The surface this antibody Fv covers on holo-[acyl-carrier-protein] synthase from Chlamydiota takes in a strand, neighbouring helices, and a loop rich in glycines and charged residues. Every structure and binding outcome here comes from computation, and none from measurement.

Target sequence: MIRGLGIDIIEVARINKVLEGENGRSFLERVFTSTESDYCRRHRSSAKHFAGRWAAKEAIAKALGTGLREEINWTDIEILNDDQGKPYVILSGRLNQKFENPNIMISISHCDTHASAVAIWTT

Starting Fv: VH: QVQLVQSGAEVKKPGASVKVSCKAFGYTFTSHYIHWVRQAPGQGLEWVGWINPNNGKTKYAQKFQGRVTMTRDTSISTAYMELSRLRSDDTAVYYCARLIHSVSFGQKDVWGQGTMVTVSS VL: DIQMTQSPSSVSASVGDRVTIACRASQEILLDLNWYQQRPGKAPQLLIYAAEFLASGVPSRFSGSGSGTDFTLTINSLQPEDFATYYCQQIDRKPWTFGGGTKLEIK

Numbering runs sequentially along each chain. Binder residues are marked VH or VL, and unmarked residues are the target's. Each mutant is compared with the parent sequence, meaning the best design so far.

What does swapping VH Tyr33 to Leu do?

Result: It is predicted to be very harmful. In the parent sequence, this CDR-H1 tyrosine lies against Thr66, Gly67, Glu70 and Glu71, hydrogen bonding to Glu71 and the Gly67 backbone. The mutant cannot be placed reliably, perhaps because leucine offers this loop no polar group.

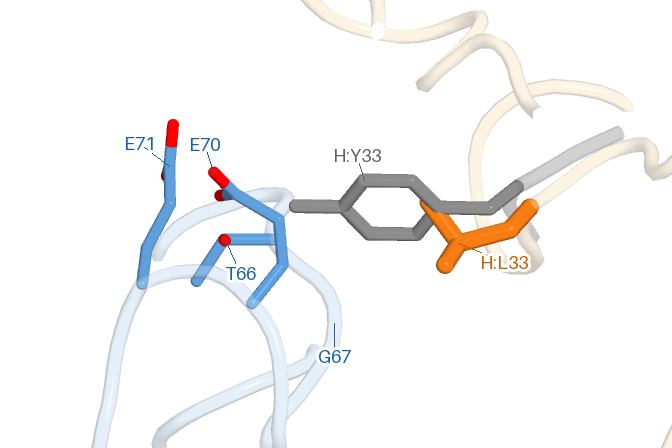
VH Tyr33 to Leu, with the old side chain gray, the new one orange, and target Thr66, Gly67, Glu70 and Glu71 blue. Each close-up shows one of several predicted models, with close polar atoms joined by dashes; some don't hold up in repeat predictions, and the text doesn't count them.

What about VL Tyr49 to Asp with VL Glu52 to His?

Result: The pair is predicted to be harmless, but is not kept. VL position 49 gives up a marginal contact with Arg14, while VL His52 gains a hydrogen bond to Asn23 where glutamate had no steady partner.

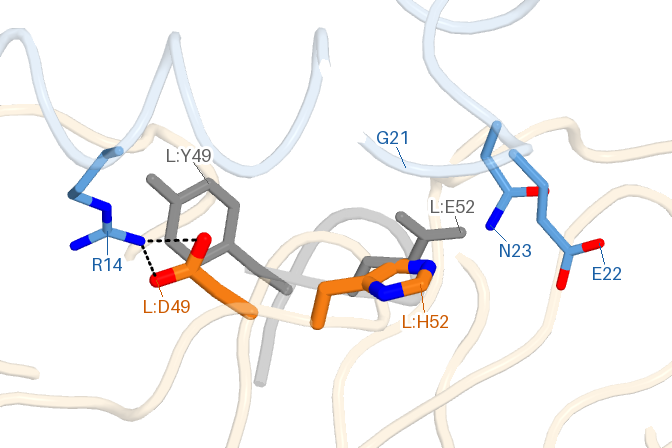
VL Tyr49 to Asp and VL Glu52 to His, near Arg14 and Asn23.

How does VH Lys57 to Asn fare alongside VH Phe105 to Val?

Result: This mutant is predicted to improve binding and becomes the parent sequence. VH Asn57 removes a positive charge close to Lys98 and hydrogen bonds to Glu71. VH Val105 preserves the backbone pairing with Ile9 and adds Ile10 to its neighbours on the strand. Either swap could account for the gain.

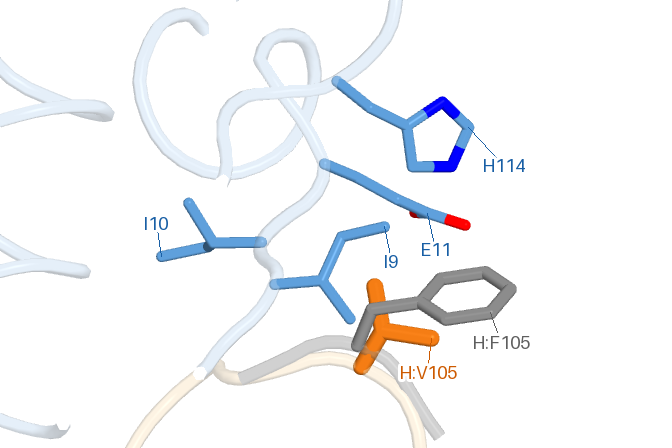
VH Phe105 to Val, beside Ile9, Ile10, Glu11 and His114.

What follows from VH Asn52 to Thr?

Result: The swap is predicted to impair binding. Asparagine hydrogen bonds to Glu71 and the Gly65 backbone, whereas threonine only grazes them, probably for lack of reach. The bond from VH Asn57 to Glu71 also disappears.

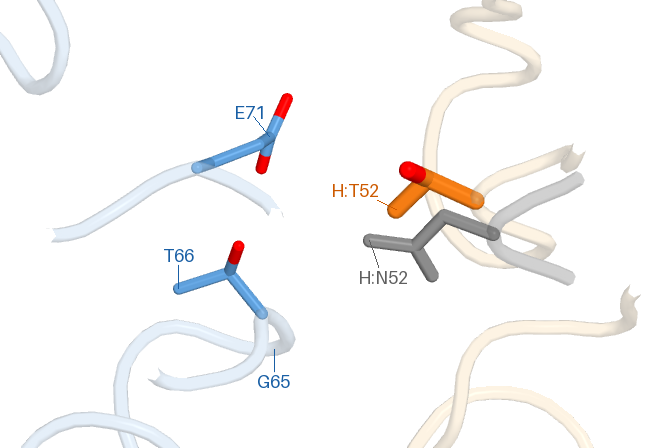
VH Asn52 to Thr, near Gly65, Thr66 and Glu71.

What happens with VH Asn54 to Gln plus VH Ser102 to Arg?

Result: Together they are predicted to be very harmful, and no dependable bound arrangement emerges. VH Asn54 only brushes Gly65, but VH Ser102 hydrogen bonds to Glu58. Arginine may be too bulky there despite its complementary charge, though neither swap is tested alone.

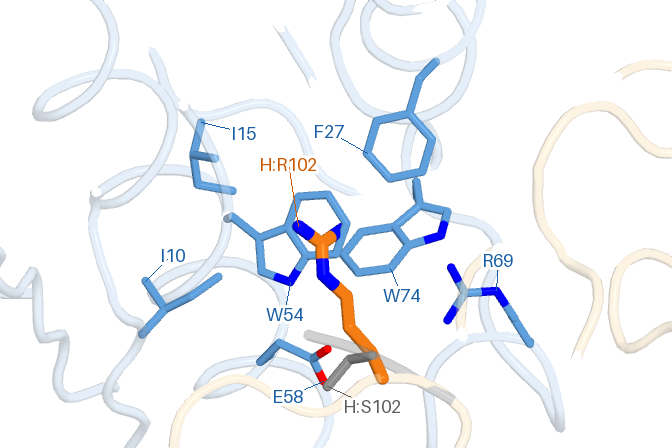
VH Ser102 to Arg, laid onto the parent's pose near Trp54, Glu58 and Arg69.

And VH Tyr33 to Trp with VL Leu31 to Gly?

Result: The combination is predicted to impair binding severely, leaving the Fv's placement uncertain. Tryptophan is larger than tyrosine and lacks its hydroxyl, while glycine removes the side chain resting on Phe27. Either or both may matter.

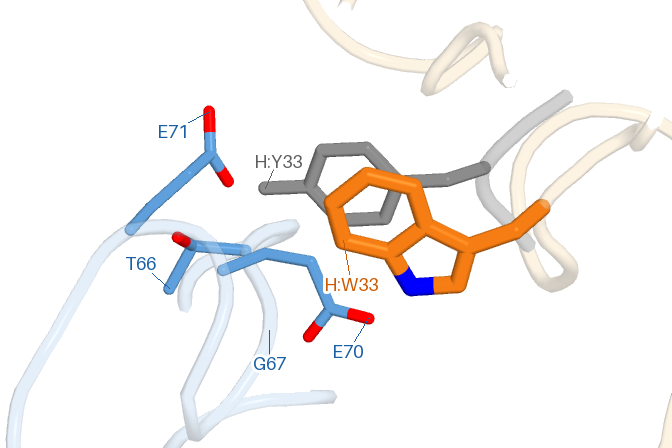
VH Tyr33 to Trp, beside Thr66, Gly67, Glu70 and Glu71.

What comes of VH Tyr33 to Asn with VL Leu30 to Tyr?

Result: These swaps are predicted to be harmless, and the parent sequence stays. VH Asn33 hydrogen bonds to Thr66 and still touches Glu70, while VH Asn52 loses its Gly65 bond and settles against Glu71. VL Tyr30 meets Arg30 as leucine does. A small polar residue may suit the loop, unless the VL swap is masking a cost.

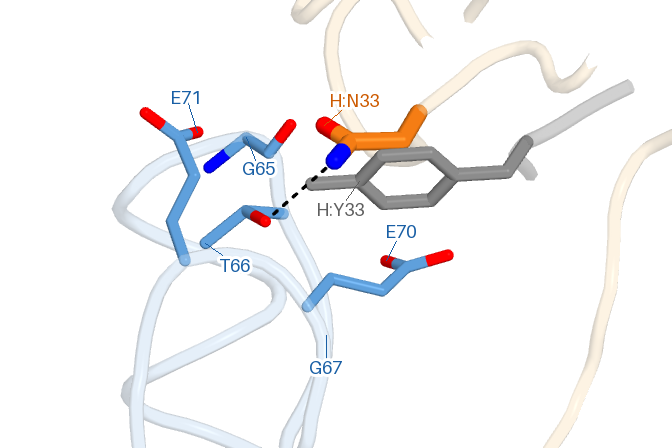
VH Tyr33 to Asn, with Gly65, Thr66, Gly67, Glu70 and Glu71.

How do VH Trp50 to Arg and VH Val103 to Lys affect the design?

Result: They are predicted to be very harmful, with no trustworthy complex. VH Trp50 normally lies against Glu70 and Glu71, and VH Val103 against Ile10 and Trp54. Losing the broad ring or burying a charge among nonpolar residues could each be costly.

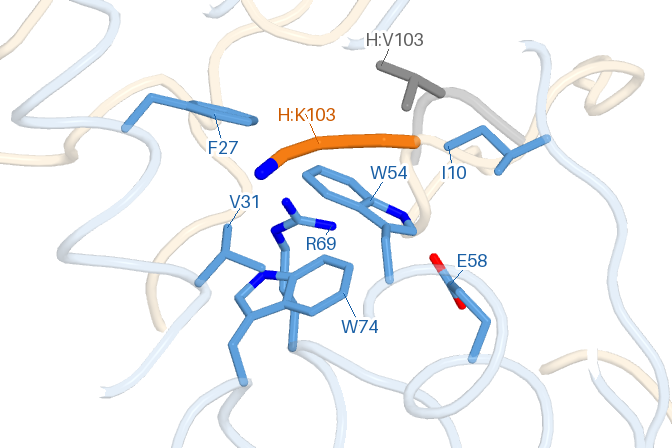
VH Val103 to Lys, laid onto the parent's pose near Ile10, Phe27 and Trp54.

What about VH Asn52 to Val with VH Ser102 to Gly?

Result: This pair is predicted to be harmful, and its docking is uncertain. Neither replacement can make the side-chain hydrogen bonds that link VH Asn52 to Gly65 and Glu71, and VH Ser102 to Glu58, which plausibly explains the decline.

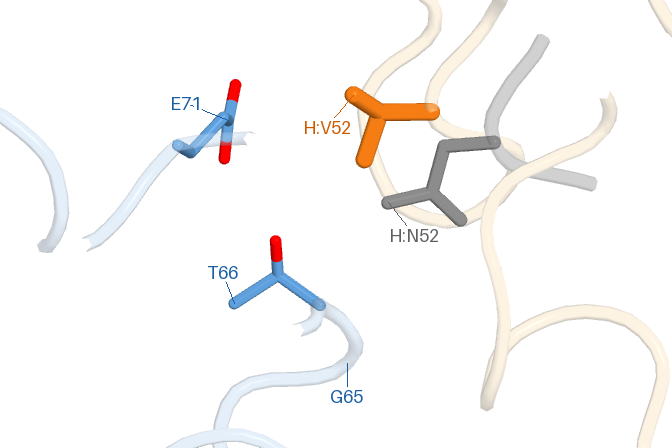
VH Asn52 to Val, near Gly65, Thr66 and Glu71.

What is the effect of VH Val105 to Met?

Result: It is predicted to be harmless and is not carried forward. Methionine stays against Ile9 and Glu11 and reaches His114, possibly offsetting the lost Ile10 contact and backbone bond to Ile9.

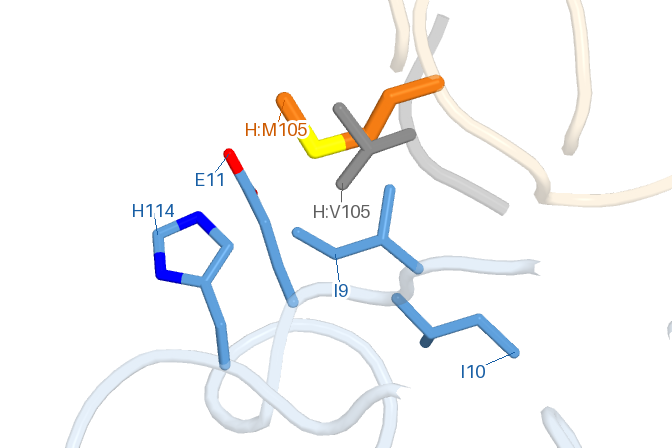
VH Val105 to Met, beside Ile9, Ile10, Glu11 and His114.

How does VL Asp32 to Lys fare?

Result: The swap is predicted to impair binding greatly. Aspartate forms salt bridges with both Arg30 and Arg69. Lysine would bring a positive charge between them, and repulsion is the likely reason no convincing pose is found.

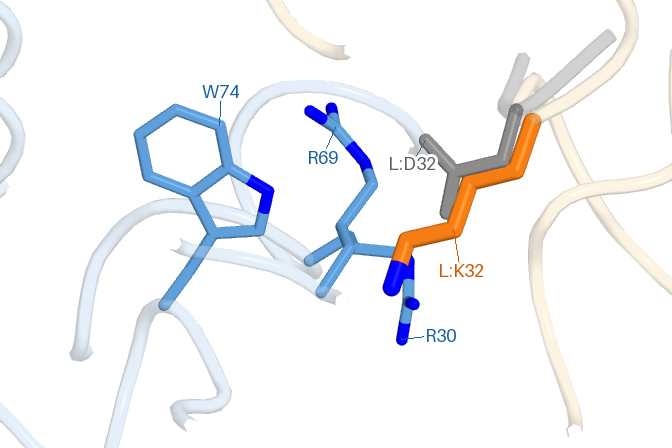
VL Asp32 to Lys, laid onto the parent's pose near Arg30, Arg69 and Trp74.

What do VH Trp50 to Ile and VL Asp92 to Gly do together?

Result: They are predicted to be harmful. VH Ile50 touches Glu70 but not Glu71, and VL Gly92 forfeits a salt bridge to Arg30. Hydrogen bonds from VH Tyr33 to Gly67 and VH Asn57 to Glu71 also go, as does VL Ile91's packing against Arg69, suggesting a looser hold on the whole loop.

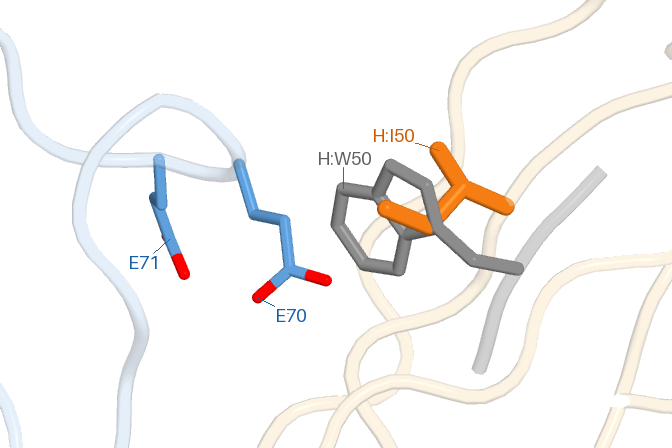
VH Trp50 to Ile, beside Glu70 and Glu71.

And VH Val105 to Leu?

Result: Leucine is predicted to be harmless, but valine stays. The Ile10 contact is lost, while the backbone bond to Ile9 and the packing against Ile9 and Glu11 remain. This position seems to accept several nonpolar shapes.

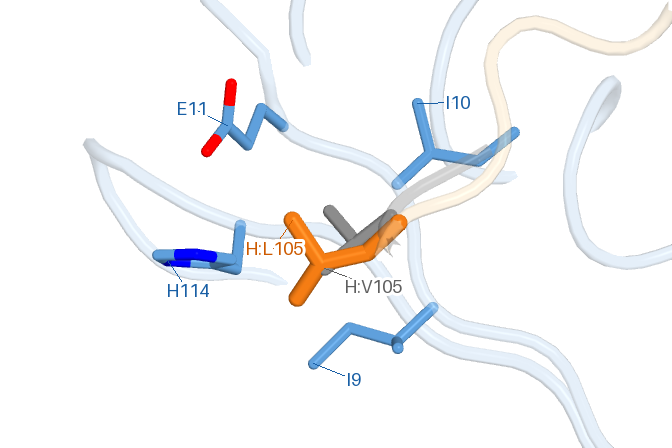
VH Val105 to Leu, with Ile9, Ile10, Glu11 and His114.

What does VL Tyr49 to His change?

Result: It is predicted to be harmless and is not adopted. Both rings merely skim Arg14, so this framework position appears to contribute little.

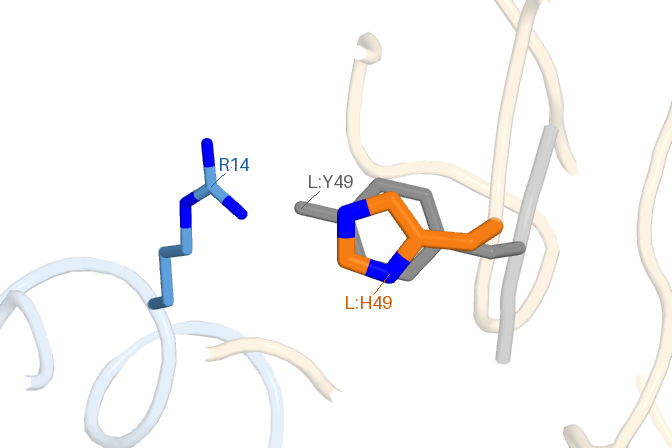
VL Tyr49 to His, near Arg14.

What happens with VH His101 to Met?

Result: The swap is predicted to be helpful and joins the parent sequence. Histidine contacts Leu68, Arg69 and Glu70. Methionine retains the backbone hydrogen bond to Arg69 and the packing against Glu70, but drops a bond to the Leu68 backbone. These contacts do not explain the gain.

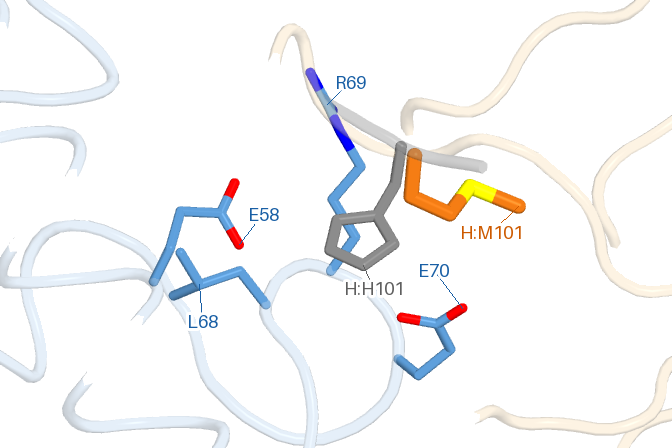
VH His101 to Met, among Glu58, Leu68, Arg69 and Glu70.

What about VL Ala50 to Trp with VL Phe53 to Ser?

Result: The pair is predicted to improve binding greatly, and both swaps are kept. Where alanine has no steady contact, VL Trp50 spreads over Arg14, Ile15, Val18, Phe27 and Trp54, its backbone bonding to Arg14. VL Ser53 trades packing against Arg14 for a hydrogen bond, and VL Leu30 gains contact with Asn23. Covering this largely nonpolar helical patch probably helps, although the swaps' contributions cannot be separated.

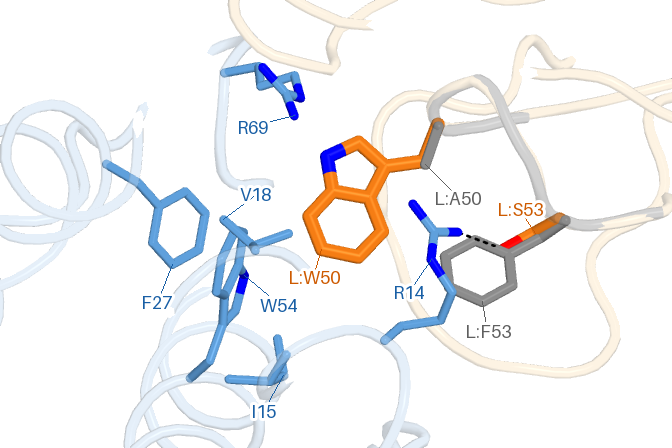
VL Ala50 to Trp and VL Phe53 to Ser, with the old binder laid onto the new pose near Arg14, Ile15, Val18, Phe27 and Trp54.

How does VH Tyr33 to Glu fare with VL Ile91 to Trp?

Result: This mutant is predicted to be very harmful. VH Glu33 keeps only the Gly67 backbone bond and may be repelled by Glu70 and Glu71. VL Trp91 still touches Arg69 but loses the backbone bond to it, and VH Met101 parts from Arg69 and Glu70. A new salt bridge from VL Lys94 to Glu70 apparently cannot compensate.

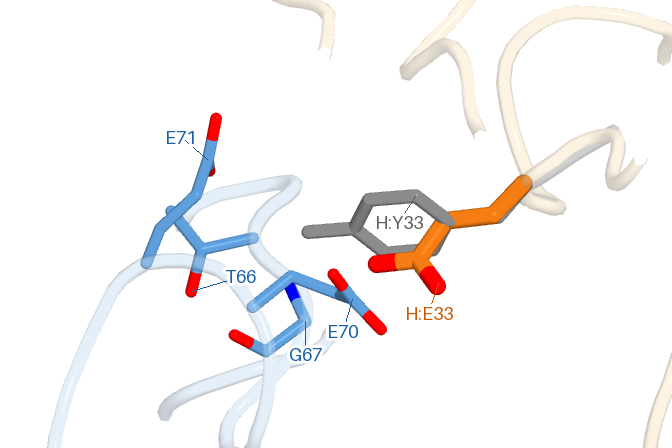
VH Tyr33 to Glu, beside Thr66, Gly67, Glu70 and Glu71.

The best design overall carries VH Lys57 to Asn, VH His101 to Met, VH Phe105 to Val, VL Ala50 to Trp and VL Phe53 to Ser. It is predicted to bind far better than the start, with a confidently modelled interface.

Its sequence: VH: QVQLVQSGAEVKKPGASVKVSCKAFGYTFTSHYIHWVRQAPGQGLEWVGWINPNNGNTKYAQKFQGRVTMTRDTSISTAYMELSRLRSDDTAVYYCARLIMSVSVGQKDVWGQGTMVTVSS VL: DIQMTQSPSSVSASVGDRVTIACRASQEILLDLNWYQQRPGKAPQLLIYWAESLASGVPSRFSGSGSGTDFTLTINSLQPEDFATYYCQQIDRKPWTFGGGTKLEIK

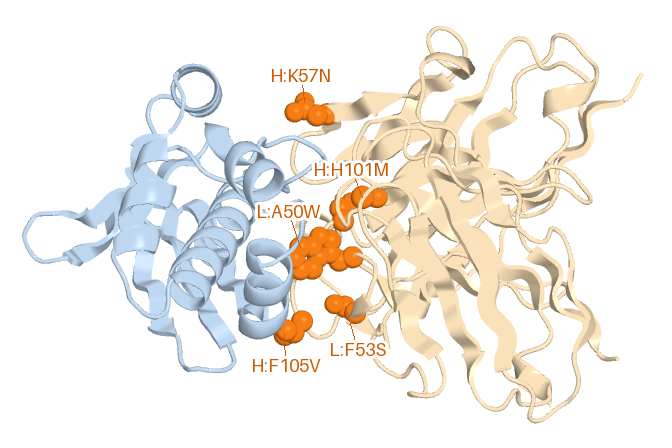
The whole complex, with the target pale blue, the binder pale orange, and side chains that differ from the start as orange spheres.

What does this target want from a binder?

Along the loop from Gly65 to Glu71, the predictions favor hydrogen bonding supported by aromatic packing: VH Tyr33, VH Trp50, VH Asn52 and VH Asn57, with methionine preferred over histidine at VH 101. By the strand they favor nonpolar side chains, with valine at VH 103 and valine, leucine or methionine at VH 105. Over the helices they favor VL Trp50 paired with VL Ser53, and facing Arg30 and Arg69 they favor the acidic VL Asp32, probably aided by VL Asp92.

The clearest things to avoid are a positive charge at VL 32, leucine at VH 33 and threonine at VH 52. With less certainty, since they come from paired swaps, the predictions also disfavor glutamate or tryptophan at VH 33 and long basic side chains at VH 50, 57, 102 and 103.